# Redesigning an antibody Fv against HypA

Our target was the hydrogenase maturation nickel metallochaperone HypA.

Target sequence: MHDTFLNERIYEALLELCQKNKILKLNKVNIVVNMDSHISENSLREYFGERNNKIFGNWTEIIVEKQDVGKLNAVIKSIEGESSNE

Starting Fv, numbered sequentially along each chain: VH: EVQLVESGGGLVKPGGSLRLSCAASGFTFSTYIMHWVRQTPEKRLEWVATIFRNPSNTYFPDSVKGRFTISRDNAKNSLYLQMNSLRAEDTAVYYCARLLKDLRHLYTRTFEVWGQGTTVTVSS VL: DIVMTQTPLSLSVTPGQPASISCKSSQRYDDSDGNGDVNWYLQKPGQSPQLLIYYTSNRFSGVPDRFSGSGSGTDFTLKISRVEAEDVGVYYCMQGFGPSATFGGGTKVEIK

All the structures and binding outcomes that follow came from computation, and none was measured.

## CDR-H3 at the target's helix

We began with heavy-chain K101G, in CDR-H3, which came out behind in the prediction. Lys101 had rested against target Glu16 and formed a salt bridge with it. Glycine offered neither charge nor side chain, and may also have loosened the loop, though the variant gave no reliable structure to check. The starting design remained the reference, meaning the best design so far.

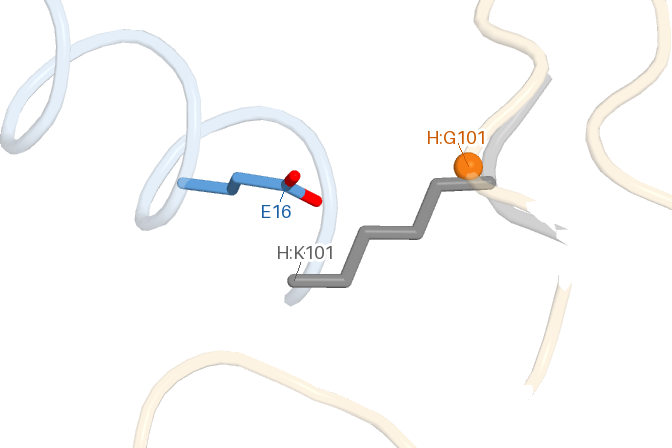
Heavy-chain K101G beside target Glu16, with the old side chain gray, the new one orange and the target's residues blue. In every panel, a dashed line is a polar contact in that particular model; the text counts only contacts that most of the models share.

## CDR-L3

Light-chain P99W was predicted to be deleterious. Pro99 had only grazed target Phe5, and the tryptophan variant could not be placed with confidence. Perhaps the large ring did not fit, or the loop needed proline's constrained backbone.

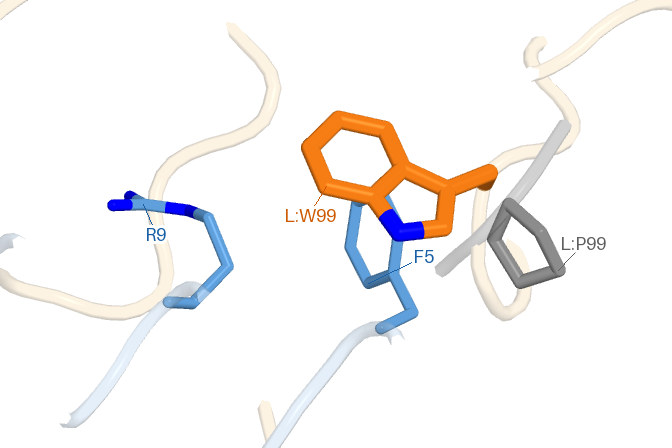
Light-chain P99W, laid onto the reference pose, with target Phe5 and Arg9.

At the same position, light-chain P99M was also disfavored by the calculation, again with an uncertain binding mode. Methionine is slimmer and more adaptable than tryptophan, so the two variants together suggested that proline's compactness or rigidity mattered.

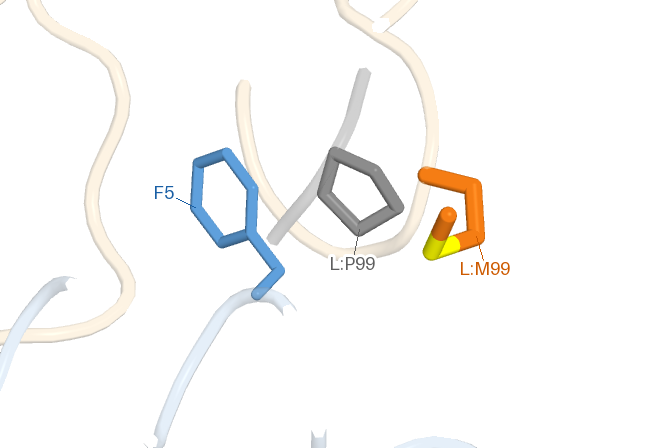
Light-chain P99M with target Phe5.

Two residues away, light-chain F97L was predicted to be neutral and was not kept. Phe97 had packed against target Leu72, whereas leucine only brushed target Lys71. Apparently the aromatic ring was dispensable here.

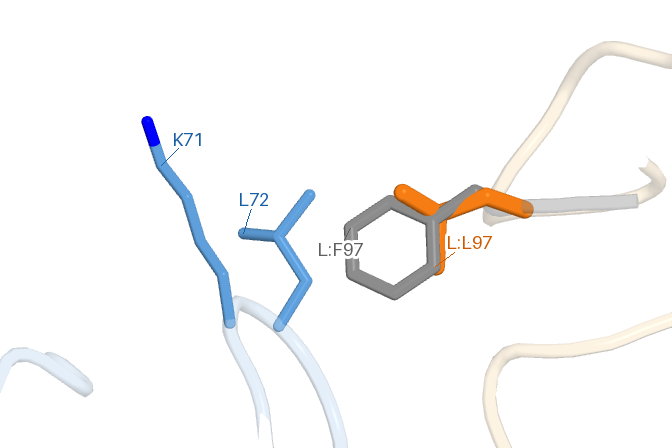
Light-chain F97L with target Lys71 and Leu72.

## Around the target's Asp68–Ala74 stretch

Back in CDR-H3, heavy-chain Y107F gave a predicted loss. Tyr107 had lain against target Phe5, Leu6, Leu72 and Asn73, with a backbone hydrogen bond to Asn73. Removing just its hydroxyl left the complex poorly defined. A polar tip may have been useful, although these contacts did not show why.

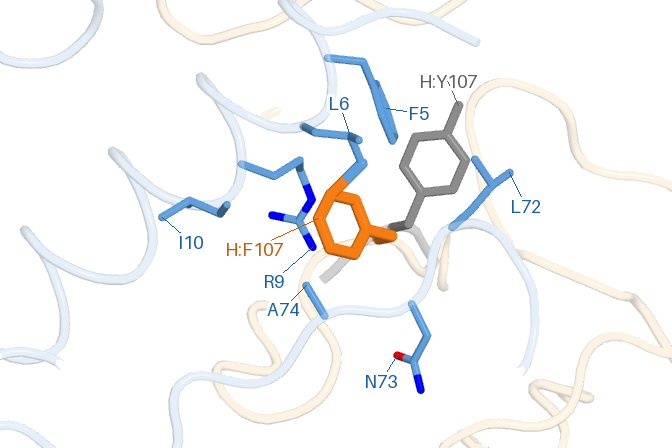
Heavy-chain Y107F among target residues including Phe5, Leu6, Leu72 and Asn73.

In CDR-L1, light-chain S32K came out level with the reference. Lysine kept serine's packing against target Asp68 and added a backbone hydrogen bond to it, while heavy-chain Tyr107 gained a hydrogen bond to target Asp3. You might have expected a salt bridge to Asp68, but none appeared. The replacement was set aside.

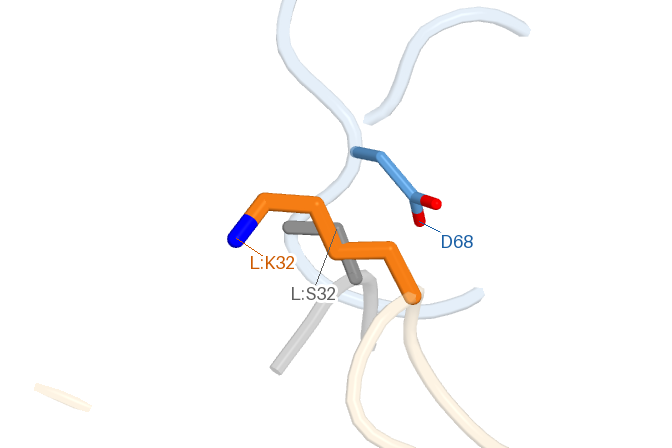
Light-chain S32K with target Asp68.

Next came heavy-chain H105Y, in CDR-H3, and the calculation disfavored it. His105 had made only glancing contact with target Arg9, Asn73 and Ala74. The larger ring may have been hard to accommodate, but without a trustworthy pose that remained a guess.

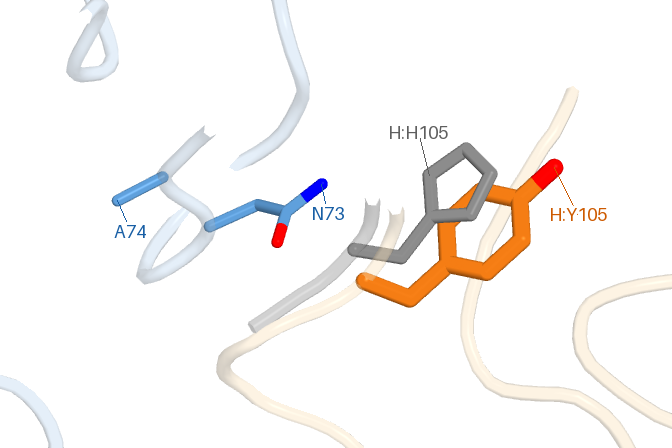
Heavy-chain H105Y with target Asn73 and Ala74.

Light-chain Y29H, in CDR-L1, came out behind in the prediction. Tyr29 had leaned on target Lys71, and the variant's placement was unclear. A broad aromatic face suits lysine's long aliphatic stem, and the smaller, more polar histidine plausibly covered it less well.

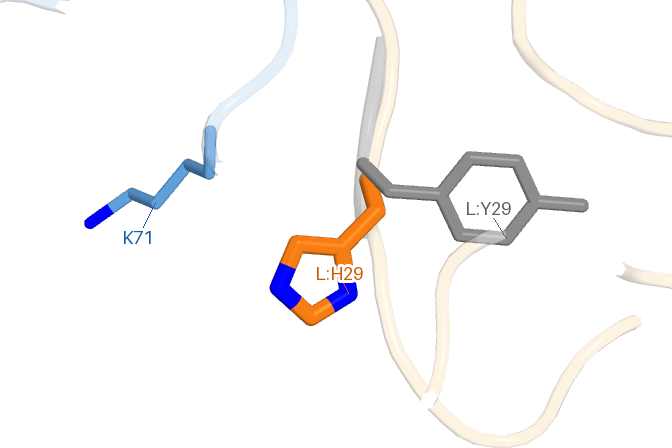
Light-chain Y29H with target Lys71.

Next door, light-chain D30F was predicted to be deleterious. Asp30 had scarcely reached target Gly70, and the variant had no dependable pose, so the contacts explained little. This fringe position may have preferred a small, solvated side chain.

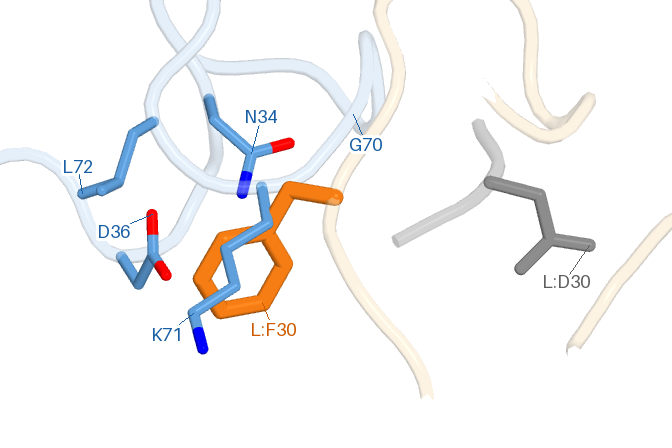
Light-chain D30F, laid onto the reference pose, with target Asn34, Asp36, Gly70, Lys71 and Leu72.

We then returned to CDR-L3 with light-chain F97E, a predicted loss. Phe97 had sat against target Leu72, and with glutamate no convincing complex emerged. Recall that leucine had been tolerated: the position seemed to want nonpolar character, even with target Lys71 nearby.

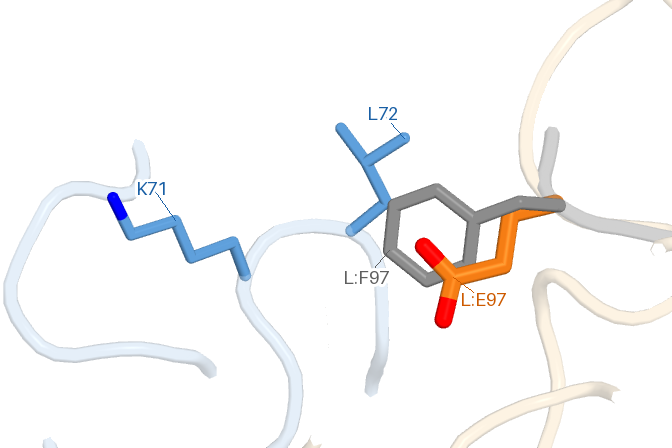
Light-chain F97E with target Lys71 and Leu72.

## CDR-H3 between helix and strand

Heavy-chain T108P came out far ahead in the prediction and became the new reference. Thr108 had lightly touched target Arg9, and proline made similarly faint contact with target Arg9, Lys71 and Asn73. The larger change was that the pose shifted. Heavy-chain Leu103 now packed against target Glu16 and Lys20, and heavy-chain Arg104 against target Leu17.

In exchange, heavy-chain Leu106 gave up backbone hydrogen bonds to the side chains of target Arg9 and Asn73, and heavy-chain Tyr107 left target Phe5. Since proline restricts the backbone, the likeliest reading was that it held the loop in a shape better suited to the target.

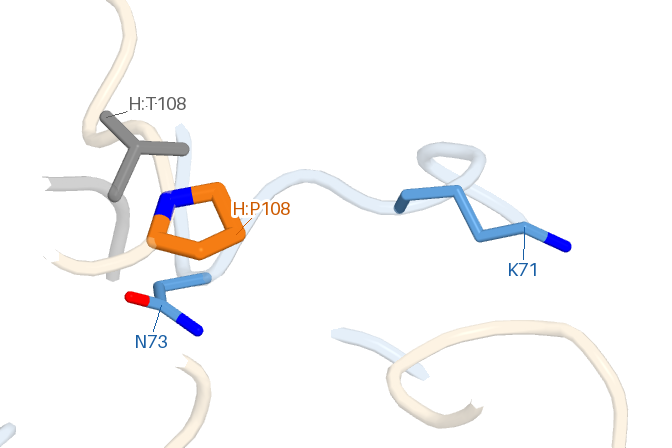
Heavy-chain T108P with target Lys71 and Asn73.

On that background, heavy-chain R104F was predicted to be neutral and was not carried forward. Phenylalanine preserved the packing on target Leu17 and the backbone-to-backbone hydrogen bond with target Ile76. It lost arginine's side-chain hydrogen bonds to the backbone of target Ile76 and Lys77. Those bonds either added little or were offset by a more hydrophobic contact.

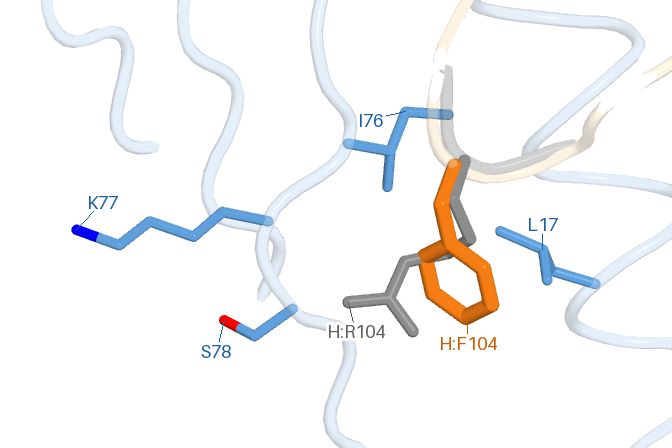
Heavy-chain R104F with target Leu17, Ile76, Lys77 and Ser78.

## CDR-H2 and CDR-L2

Heavy-chain Y59D, in CDR-H2, produced a large predicted loss. Tyr59 had packed against target Phe5, and the aspartate variant found no well-defined binding mode. A short, charged side chain was probably a poor substitute for one aromatic ring meeting another.

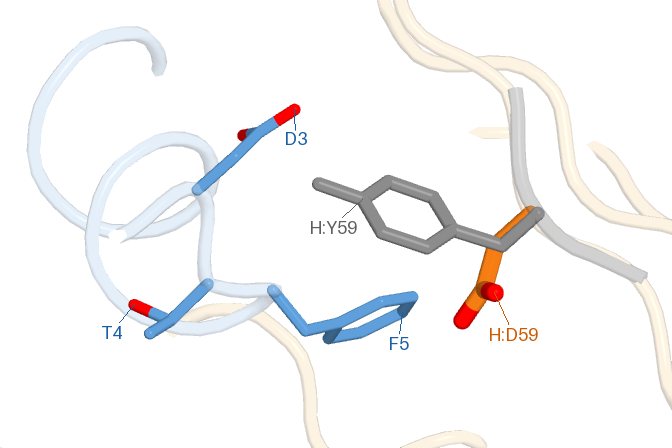
Heavy-chain Y59D, laid onto the reference pose, with target Asp3, Thr4 and Phe5.

Over in CDR-L2, light-chain Y55R was disfavored by the calculation. Tyr55 had covered target Lys71 and Leu72 and hydrogen-bonded to the backbone of Lys71. Arginine held no consistent contact, perhaps because it faced another positive charge, and the pose moved.

Heavy-chain Tyr59 gained a hydrogen bond to the backbone of target Thr4, and heavy-chain Leu106 traded its backbone pairing with target Asn73 for contacts with target Arg9 and Ile76. Heavy-chain His105 left target Leu72, and heavy-chain Tyr107 lost its backbone bond to target Arg9. The new contacts apparently did not compensate.

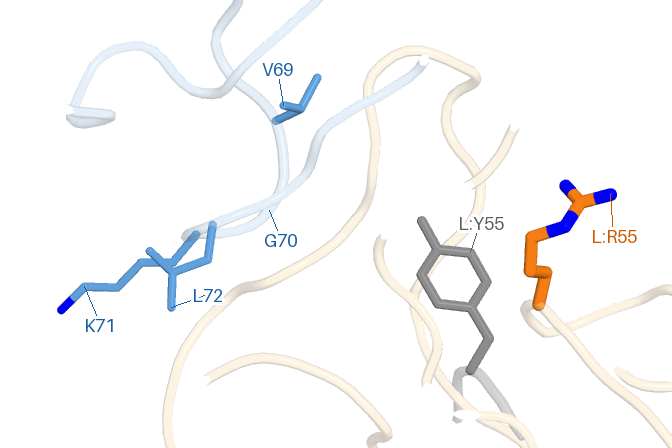
Light-chain Y55R with target Val69, Gly70, Lys71 and Leu72.

Heavy-chain R53Q, in CDR-H2, was predicted to be beneficial and joined T108P in the reference. Arg53 had packed against target Glu12, made a backbone hydrogen bond to it and formed a salt bridge with target Glu16. Glutamine retained only the packing. Heavy-chain Phe52 and Asn54 also lost contacts with target Glu12, and heavy-chain Leu103 left target Lys20.

So the contacts did not explain the predicted gain. One possibility was that the salt bridge had not repaid the cost of desolvating and ordering arginine.

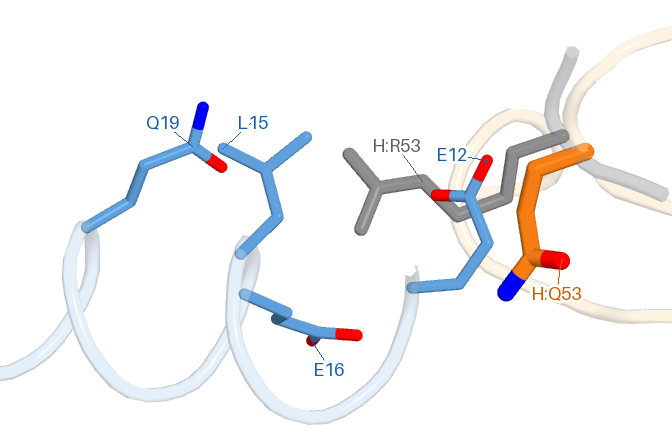
Heavy-chain R53Q with target Glu12, Leu15, Glu16 and Gln19.

## CDR-H3 beside target Asn73

Heavy-chain Y107R was favored by the calculation and entered the reference. Arginine kept tyrosine's backbone hydrogen bond to target Arg9, but packed against target Asn73 instead of Leu72. Heavy-chain Leu106 gained packing on target Ala13, while light-chain Asp31 and Ser32 made new contacts with target Asp68.

Meanwhile, heavy-chain His105 left target Leu72, light-chain Asp37 left target Lys71, and heavy-chain Leu106 lost its backbone pairing with target Asn73. Remember that phenylalanine had been disfavored here. A long side chain with a polar end would fit both results, although they came from different references.

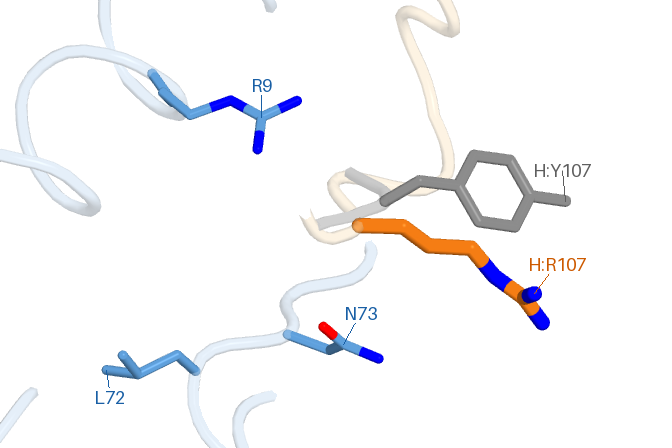
Heavy-chain Y107R with target Arg9, Leu72 and Asn73.

## The whole interface

The best design overall carried heavy-chain T108P, R53Q and Y107R. It came out far ahead of the start in the prediction, with a confidently modelled interface.

Final design: VH: EVQLVESGGGLVKPGGSLRLSCAASGFTFSTYIMHWVRQTPEKRLEWVATIFQNPSNTYFPDSVKGRFTISRDNAKNSLYLQMNSLRAEDTAVYYCARLLKDLRHLRPRTFEVWGQGTTVTVSS VL: DIVMTQTPLSLSVTPGQPASISCKSSQRYDDSDGNGDVNWYLQKPGQSPQLLIYYTSNRFSGVPDRFSGSGSGTDFTLKISRVEAEDVGVYYCMQGFGPSATFGGGTKVEIK

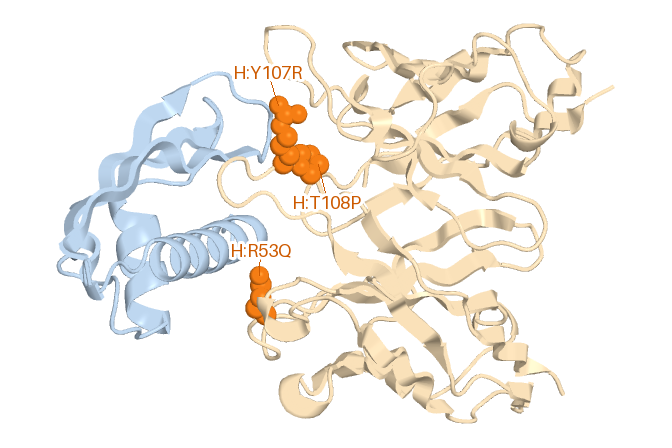
The final complex, with HypA pale blue, the binder pale orange and the side chains from heavy-chain R53Q, Y107R and T108P as orange spheres.

So what did HypA want from a binder? Above all, the predictions favored proline at heavy-chain 108, probably for the shape it gave CDR-H3. That loop carried much of the interface. Its nonpolar Leu103 met target Ala13 and Leu17, its Leu106 met target Ile10 and Ala74, and its Lys101 paired with target Glu16. The backbone at heavy-chain 104 and 106 bonded to the target's strand, and either arginine or phenylalanine served at 104.

The predictions also favored arginine at heavy-chain 107 and uncharged glutamine at heavy-chain 53. They favored keeping tyrosine at heavy-chain 59, against target Phe5, and at light-chain 29 and 55, which had met target Lys71 in earlier poses. Light-chain 97 was best left nonpolar, and light-chain 99 as proline.

The replacements to avoid, by these predictions, put charge at heavy-chain 59 or light-chain 55 or 97, added bulk at light-chain 30 or 99 or heavy-chain 105, or stripped the polar ends from heavy-chain 101 or 107. Extra hydrogen bonds and salt bridges were, on their own, a poor guide to predicted binding.